The target was UPF0251 protein H5P30_00490, from Bacteria.

Target sequence: MRPSKCRFVEFHPEVRLFKPQGIPAAGLSTIELQADELEALRLVDHEGLHHSQAGQRMGVSRATLGRILERARAKVADALLHGHALAIQRK

Starting minibinder: MSAKDLVKAYKKGRKAYRKAARKQAKELEEEGDKDAAEIWLIFALVGFREAAKKGKKEGEKAAENIAKYLINSPEEILEELKKKNQ

Backbone model:
């Protein structure tokens, strides 16, 4: 599923957009980063929690946490390498 | 901080890049949006690490791009869209 760029005004009011300054959002491809993906990055890559600890905090198994994290990391790299926007949902 | 500062730091090494990114995040936090600063820092460090795994040129490209990226709030996004009517 990939409504990659569509109705910003229909997004949750707390949605944030990580994008290059000076380039209009309408001119960018957008990758959606889910709230759980951002949280996994925060817990593991920023705070340094083990996968099992992060999974416990998020209510998922260690294996599920690992898959979430792998997707999140790839999305961030893809956006930076190709100049895409990341639409970020907060809680 | 400018895009040149982060690229310059990366050319010195990964430790220099991380130091520059943390400094930029502190400046963003001082502007009053702690959440945006934290998220920007996460992306700057994670995105750089993942891009650098692909190659040296990819790491440099990520460093150049991250210096241009900001976190926009819903209000800022709406304001940007309104300016399209000018």
């Amino acid at each position: 599923m990939r409504p990659s760029k569509c109705r910003f005004v229909e997004f949750h009011p707390e949605v944030r957009l990580f994008k290059p300054q000076g380039i209009p959002a309408a001119g960018l491809s957008t990758i959606e980063l889910q709230a759980d993906e951002l949280e996994a990055l925060r817990l593991v890559d920023h705070e340094g929690l083990h996968h099992s600890q992060a999974g416990q905090r998020m209510g998922v198994s260690r294996a599920t946490l690992g898959r979430i994290l792998e997707r999140a990391r790839a999305k961030v790299a893809d956006a930076l390498l190709h100049g895409h926007a990341l639409a970020i949902q907060r809680k | 901080m400018s895009a040149k500062d982060l690229v310059k730091a990366y050319k010195k090494g990964r430790k220099a890049y991380r130091k520059a990114a943390r400094k930029q995040a502190k400046e963003l936090e001082e502007e009053g949006d702690k959440d945006a600063a934290e998220i920007w820092l996460i992306f700057a460090l994670v995105g750089f690490r993942e891009a650098a795994k692909k190659g040296k040129k990819e790491g440099e490209k990520a460093a150049e791009n991250i210096a241009k990226y900001l976190i926009n709030s819903p209000e800022e996004i709406l304001e940007e869209l309104k300016k399209k009517n000018q």

All structures and changes in binding described here came from computation, not from experiment.

The first candidate, E38Y, replaced binder Glu38, which lay near the like-charged target Glu47. It was predicted to perform like the starting design, which remained the current lead. Tyr38 rested against target Phe11, Arg42 and His46 and hydrogen-bonded to His46 and Glu47. Binder Ile39 lost touch with target Leu38, perhaps offsetting those gains.

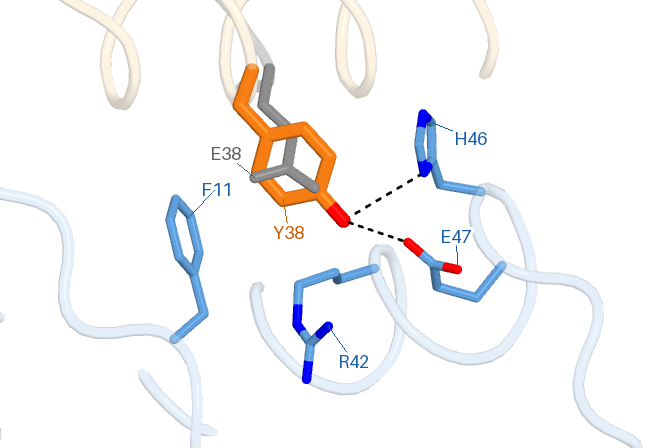
E38Y is shown with the old side chain in gray, the new one in orange, and target Phe11, Arg42, His46 and Glu47 in blue. Only one of the repeated predictions is pictured each time, with dashes for its possible hydrogen bonds; a bond that most other predictions lack is treated as absent in the text.

F43Y/Y69H changed two binder aromatics. Phe43 sat among target Phe18, Leu33, Leu38, Val76, Leu86 and Ile88, while Tyr69 bridged the target segments around Lys19 and His84. With both replacements, the modelled binder held the target just as firmly. The pose shifted, Tyr43 lost Leu38 and Ile88, and His69 made only a hydrogen bond to the target Leu80 backbone. New hydrogen bonds to target His46 may have compensated.

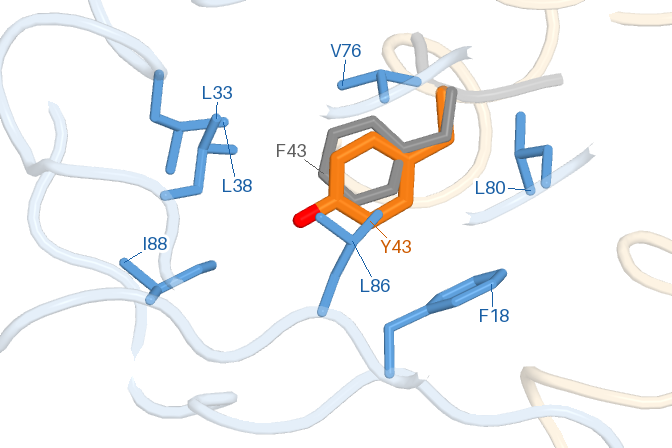
F43Y is shown among target Phe18, Leu33, Leu38, Val76, Leu86 and Ile88.

L70F altered binder Leu70, which touched target Gln21 and shared a backbone hydrogen bond with target Lys19. The candidate was expected to bind as avidly as the current lead. Phe70 kept both interactions, so the ring apparently added nothing.

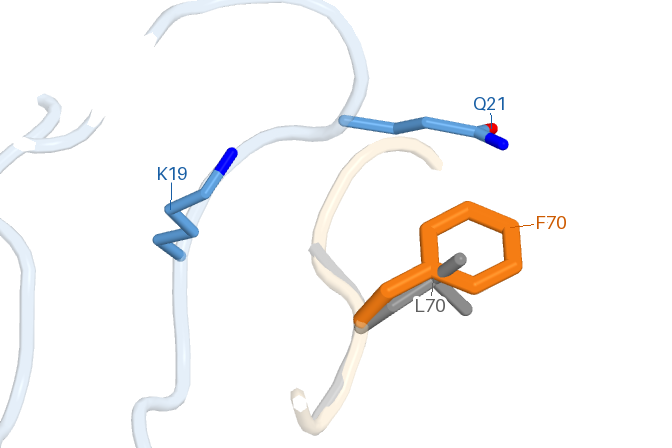
L70F is shown beside target Lys19 and Gln21.

N72E replaced Asn72 in binder helix 4, whose backbone paired with that of target Leu17. This candidate was predicted to outperform the starting design and became the current lead. Glu72 kept the backbone bond and lay against target Lys19, forming a salt bridge. Binder Trp40 also met target Phe18, and binder Phe43 met target Leu41. The longer side chain probably helped by reaching this target loop, with charge possibly contributing.

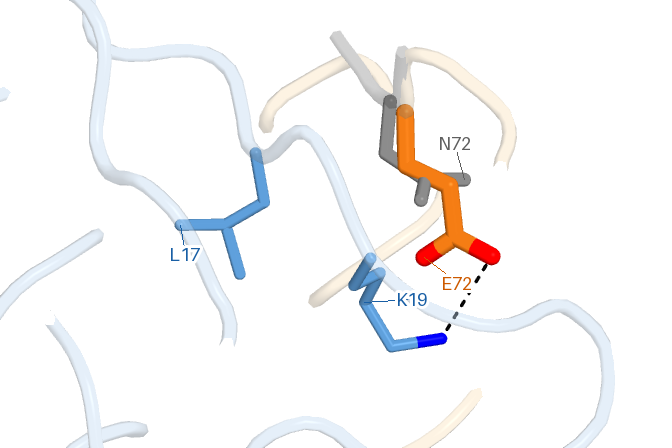
N72E is shown with target Leu17 and Lys19.

K54L changed Lys54 in binder helix 3, which leaned on target Leu81. With leucine there, the computed hold on the target was about as firm as before. Leu54 only grazed Leu81, so the more hydrophobic residue apparently found little to bury.

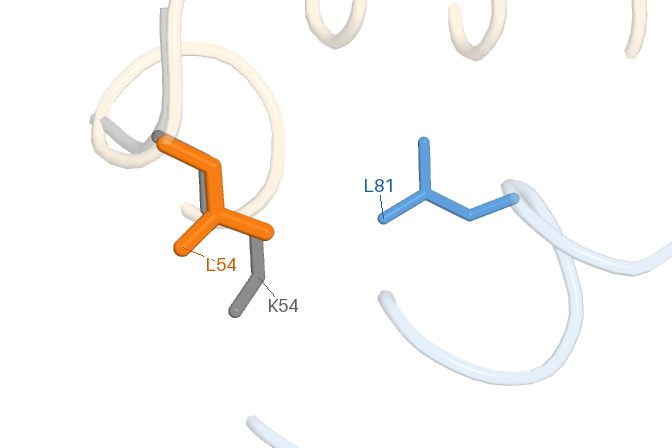
K54L is shown next to target Leu81.

N65K replaced binder Asn65, which hydrogen-bonded to the target Leu80 backbone. The binder was expected to bind more avidly than the current lead, and N65K was carried forward with N72E. Lys65 merely brushed target Leu80 and Leu81, but the pose shifted, and binder Arg18 and Arg22 bonded to the backbone of target Asp45 and His46, respectively. Releasing the asparagine's bond may have let the binder settle better.

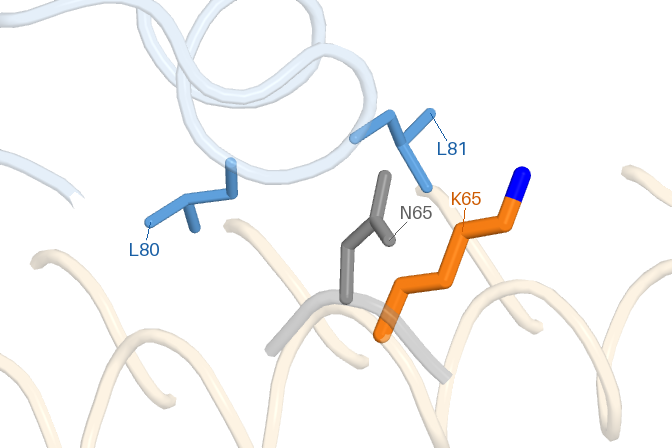
N65K is shown with target Leu80 and Leu81.

K68E reversed the charge of binder Lys68, which by then had no stable partner on the target. In the prediction it underperformed the current lead, and it was dropped. Glu68 made a backbone hydrogen bond with target Gln21, and the pose moved again. The Arg18 and Arg22 bonds disappeared while some earlier hydrophobic contacts returned, suggesting a partial reversal of the previous shift.

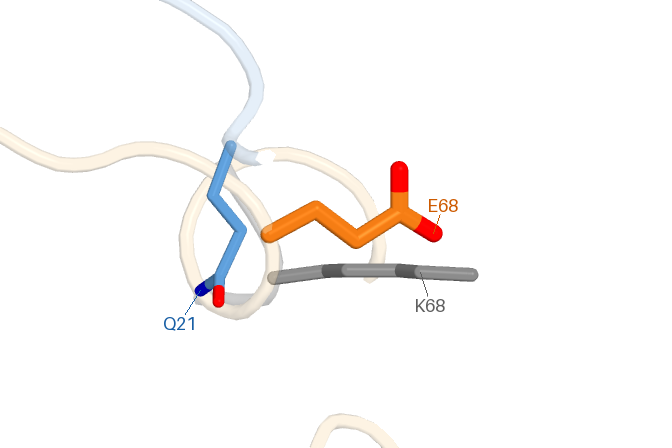
K68E is shown beside target Gln21.

K19R/F43L changed binder Lys19, which made no lasting target contact, and Phe43, which nestled against target Phe18, Leu33, Val76 and Leu86. With this pair, the binder was modelled as holding the target equally firmly. Arg19 stayed unengaged, and Leu43 kept those partners except Leu33. A smaller hydrophobic side chain seemed sufficient for this nonpolar patch.

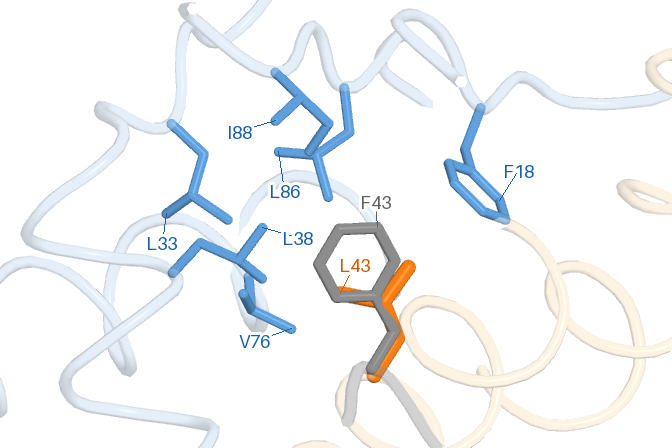
F43L is shown among target Phe18, Leu33, Val76 and Leu86.

P74A/L78K replaced two residues in binder helix 4, neither in steady contact with the target. Predicted binding was more avid than that of the current lead, and both replacements were kept. Neither new residue engaged the target. However, binder Tyr69 gained contact with target His84, and Glu72 with target Pro20 and the Gln21 backbone, while the Arg18 and Arg22 bonds were lost. Removing proline may have regularized the helix, and lysine may have suited an exposed site, but neither was tested alone.

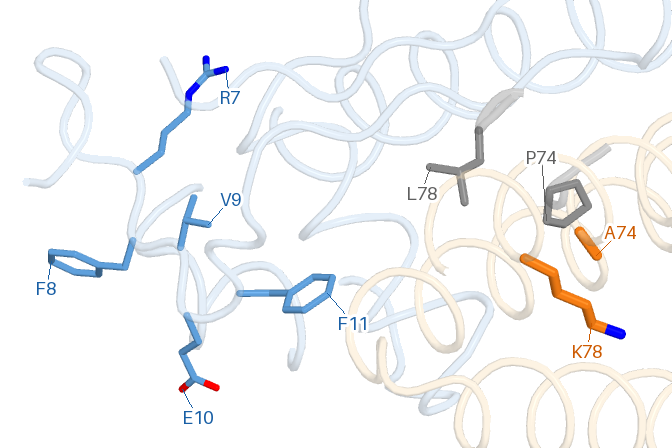
P74A/L78K is shown with the target stretch from Arg7 to Phe11.

D35I changed Asp35 in binder helix 3, which lay against target Phe11 and Pro13. Its computed performance matched that of the current lead. Ile35 retained both contacts and added target Arg16, suggesting that this spot accepted either an acidic or a nonpolar side chain.

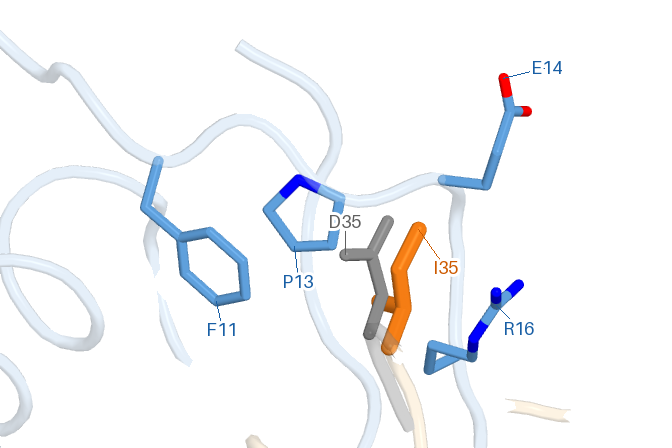
D35I is shown with target Phe11, Pro13, Glu14 and Arg16.

E38D/W40L shortened binder Glu38, which touched target Phe11 and His46 near Glu47, and binder Trp40, which touched target Phe18. The predicted grip was about as firm as the current lead's. Asp38 scarcely reached Phe11, while Leu40 still met Phe18. Reduced charge repulsion may have balanced the lost packing.

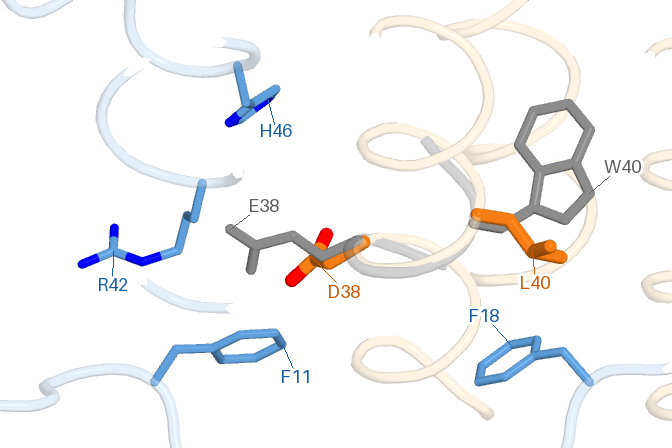
E38D/W40L is shown with target Phe11, Phe18, Arg42 and His46.

I66T put a polar residue in place of binder Ile66, which rested on target Leu80 and Leu81. The candidate was expected to bind as avidly as the current lead. Thr66 kept both contacts, probably because it is also branched and carries a methyl group.

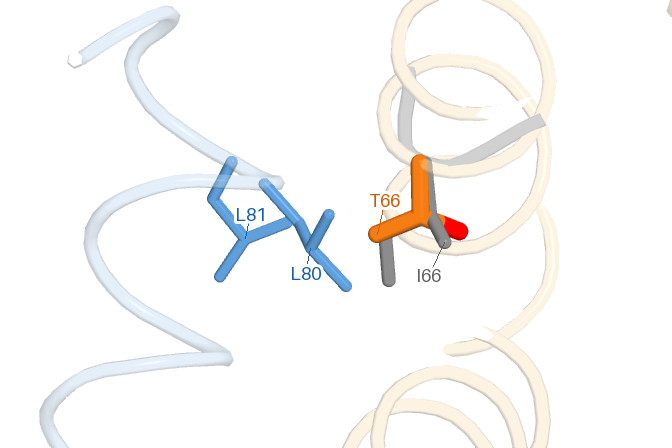
I66T is shown against target Leu80 and Leu81.

R49Q neutralized binder Arg49, which lay against the similarly charged target Arg73. It was predicted to perform on a par with the current lead. Gln49 traded that contact for a hydrogen bond to target Asp45, but the contacts did not explain why this brought no gain.

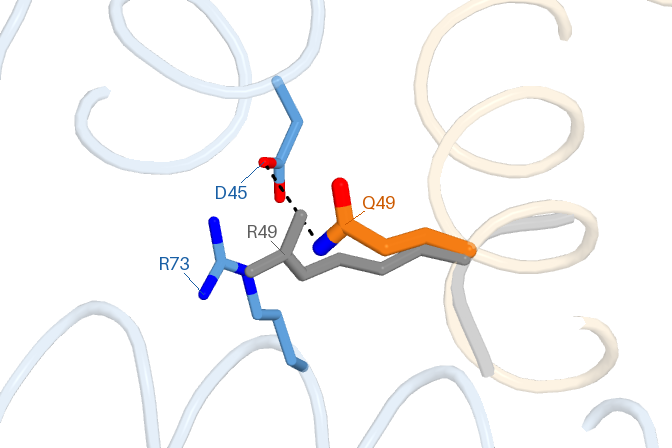
R49Q is shown with target Asp45 and Arg73.

E72Q/E76W removed two binder charges. Glu72 contacted target Pro20 and Gln21, and Glu76 touched Gln21 and formed a salt bridge with target Lys19. With both replaced, the modelled binder held on just as firmly. Gln72 still met Pro20 and the Gln21 backbone, while Trp76 spread over target Leu17, Lys19 and Gln21. Added packing may have made up for the salt bridge.

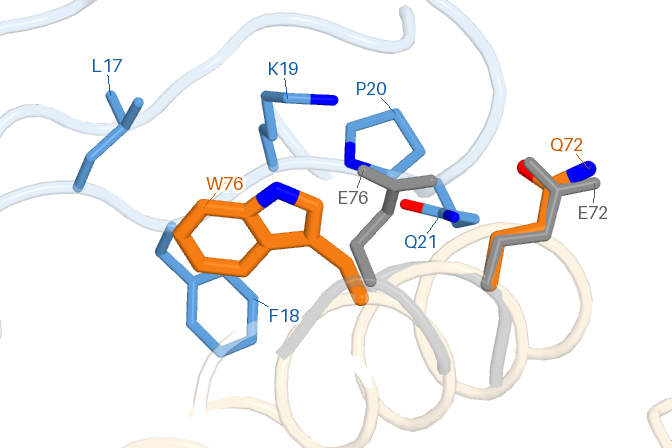
E72Q/E76W is shown along the target stretch from Leu17 to Gln21.

L70F was tried again, with binder Leu70 now resting on target Leu80. The binder was expected to bind less avidly than the current lead, so leucine stayed. Phe70 still touched Leu80, but neighbouring Tyr69 lost its packing against target Ala79 and His84. The ring, tolerated in the earlier pose, probably crowded the tyrosine in this one.

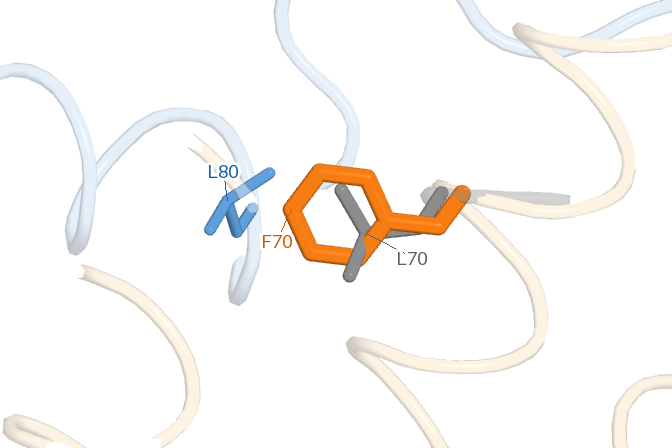
L70F is shown beside target Leu80.

K65Y replaced binder Lys65, which only skimmed target Leu80 and Leu81. In the prediction it performed like the current lead. Tyr65 made equally slight contact, supporting the inference that the earlier gain here owed more to losing asparagine than to adding a positive charge.

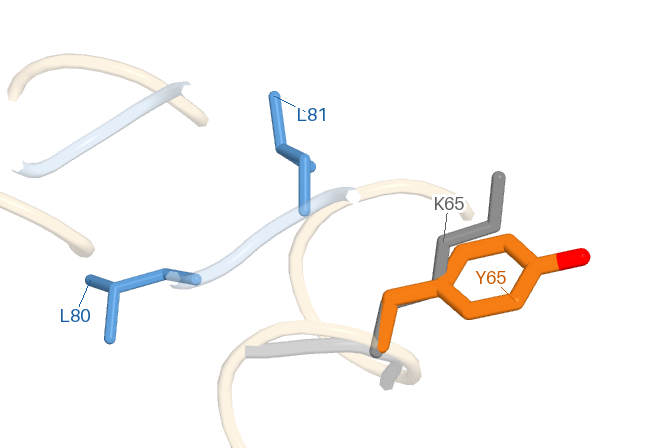
K65Y is shown with target Leu80 and Leu81.

The best design overall carried N65K/N72E/P74A/L78K. It was predicted to bind far better than the starting design, with a confidently modelled interface.

Final sequence: MSAKDLVKAYKKGRKAYRKAARKQAKELEEEGDKDAAEIWLIFALVGFREAAKKGKKEGEKAAEKIAKYLIESAEEIKEELKKKNQ

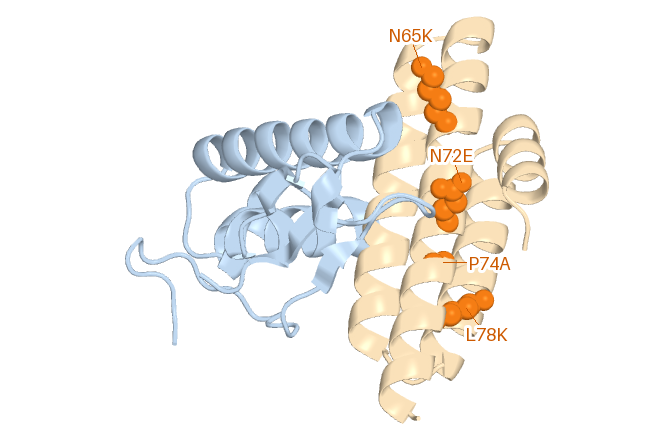
The final complex is shown with the target in pale blue, the binder in pale orange, and the side chains that differ from the start as orange spheres.

The predictions favored a binder that covered the target's nonpolar surface with helices 3 and 4. In helix 3, hydrophobic Ile39, Ile42, Phe43 and Val46 faced the patch around target Phe18, Leu38, Leu41, Val76 and Leu86. Leucine or tyrosine at position 43 was tolerated within paired replacements. In helix 4, Ile66 and Leu70 covered target Leu80, with threonine also acceptable at 66, and Tyr69 combined ring packing with hydrogen bonds to the target backbone. The target loop from Lys19 to Gln21 suited a long polar side chain at binder position 72, accompanied by glutamate or tryptophan at 76.

The predictions also favored changes that made little direct contact, namely lysine or tyrosine at 65 and Ala74 together with Lys78. They disfavored glutamate at 68 and, once position 70 faced target Leu80, phenylalanine there. Adding hydrophobic side chains at 35 or 54, or removing like-charge pairs at 38 or 49, brought no predicted benefit.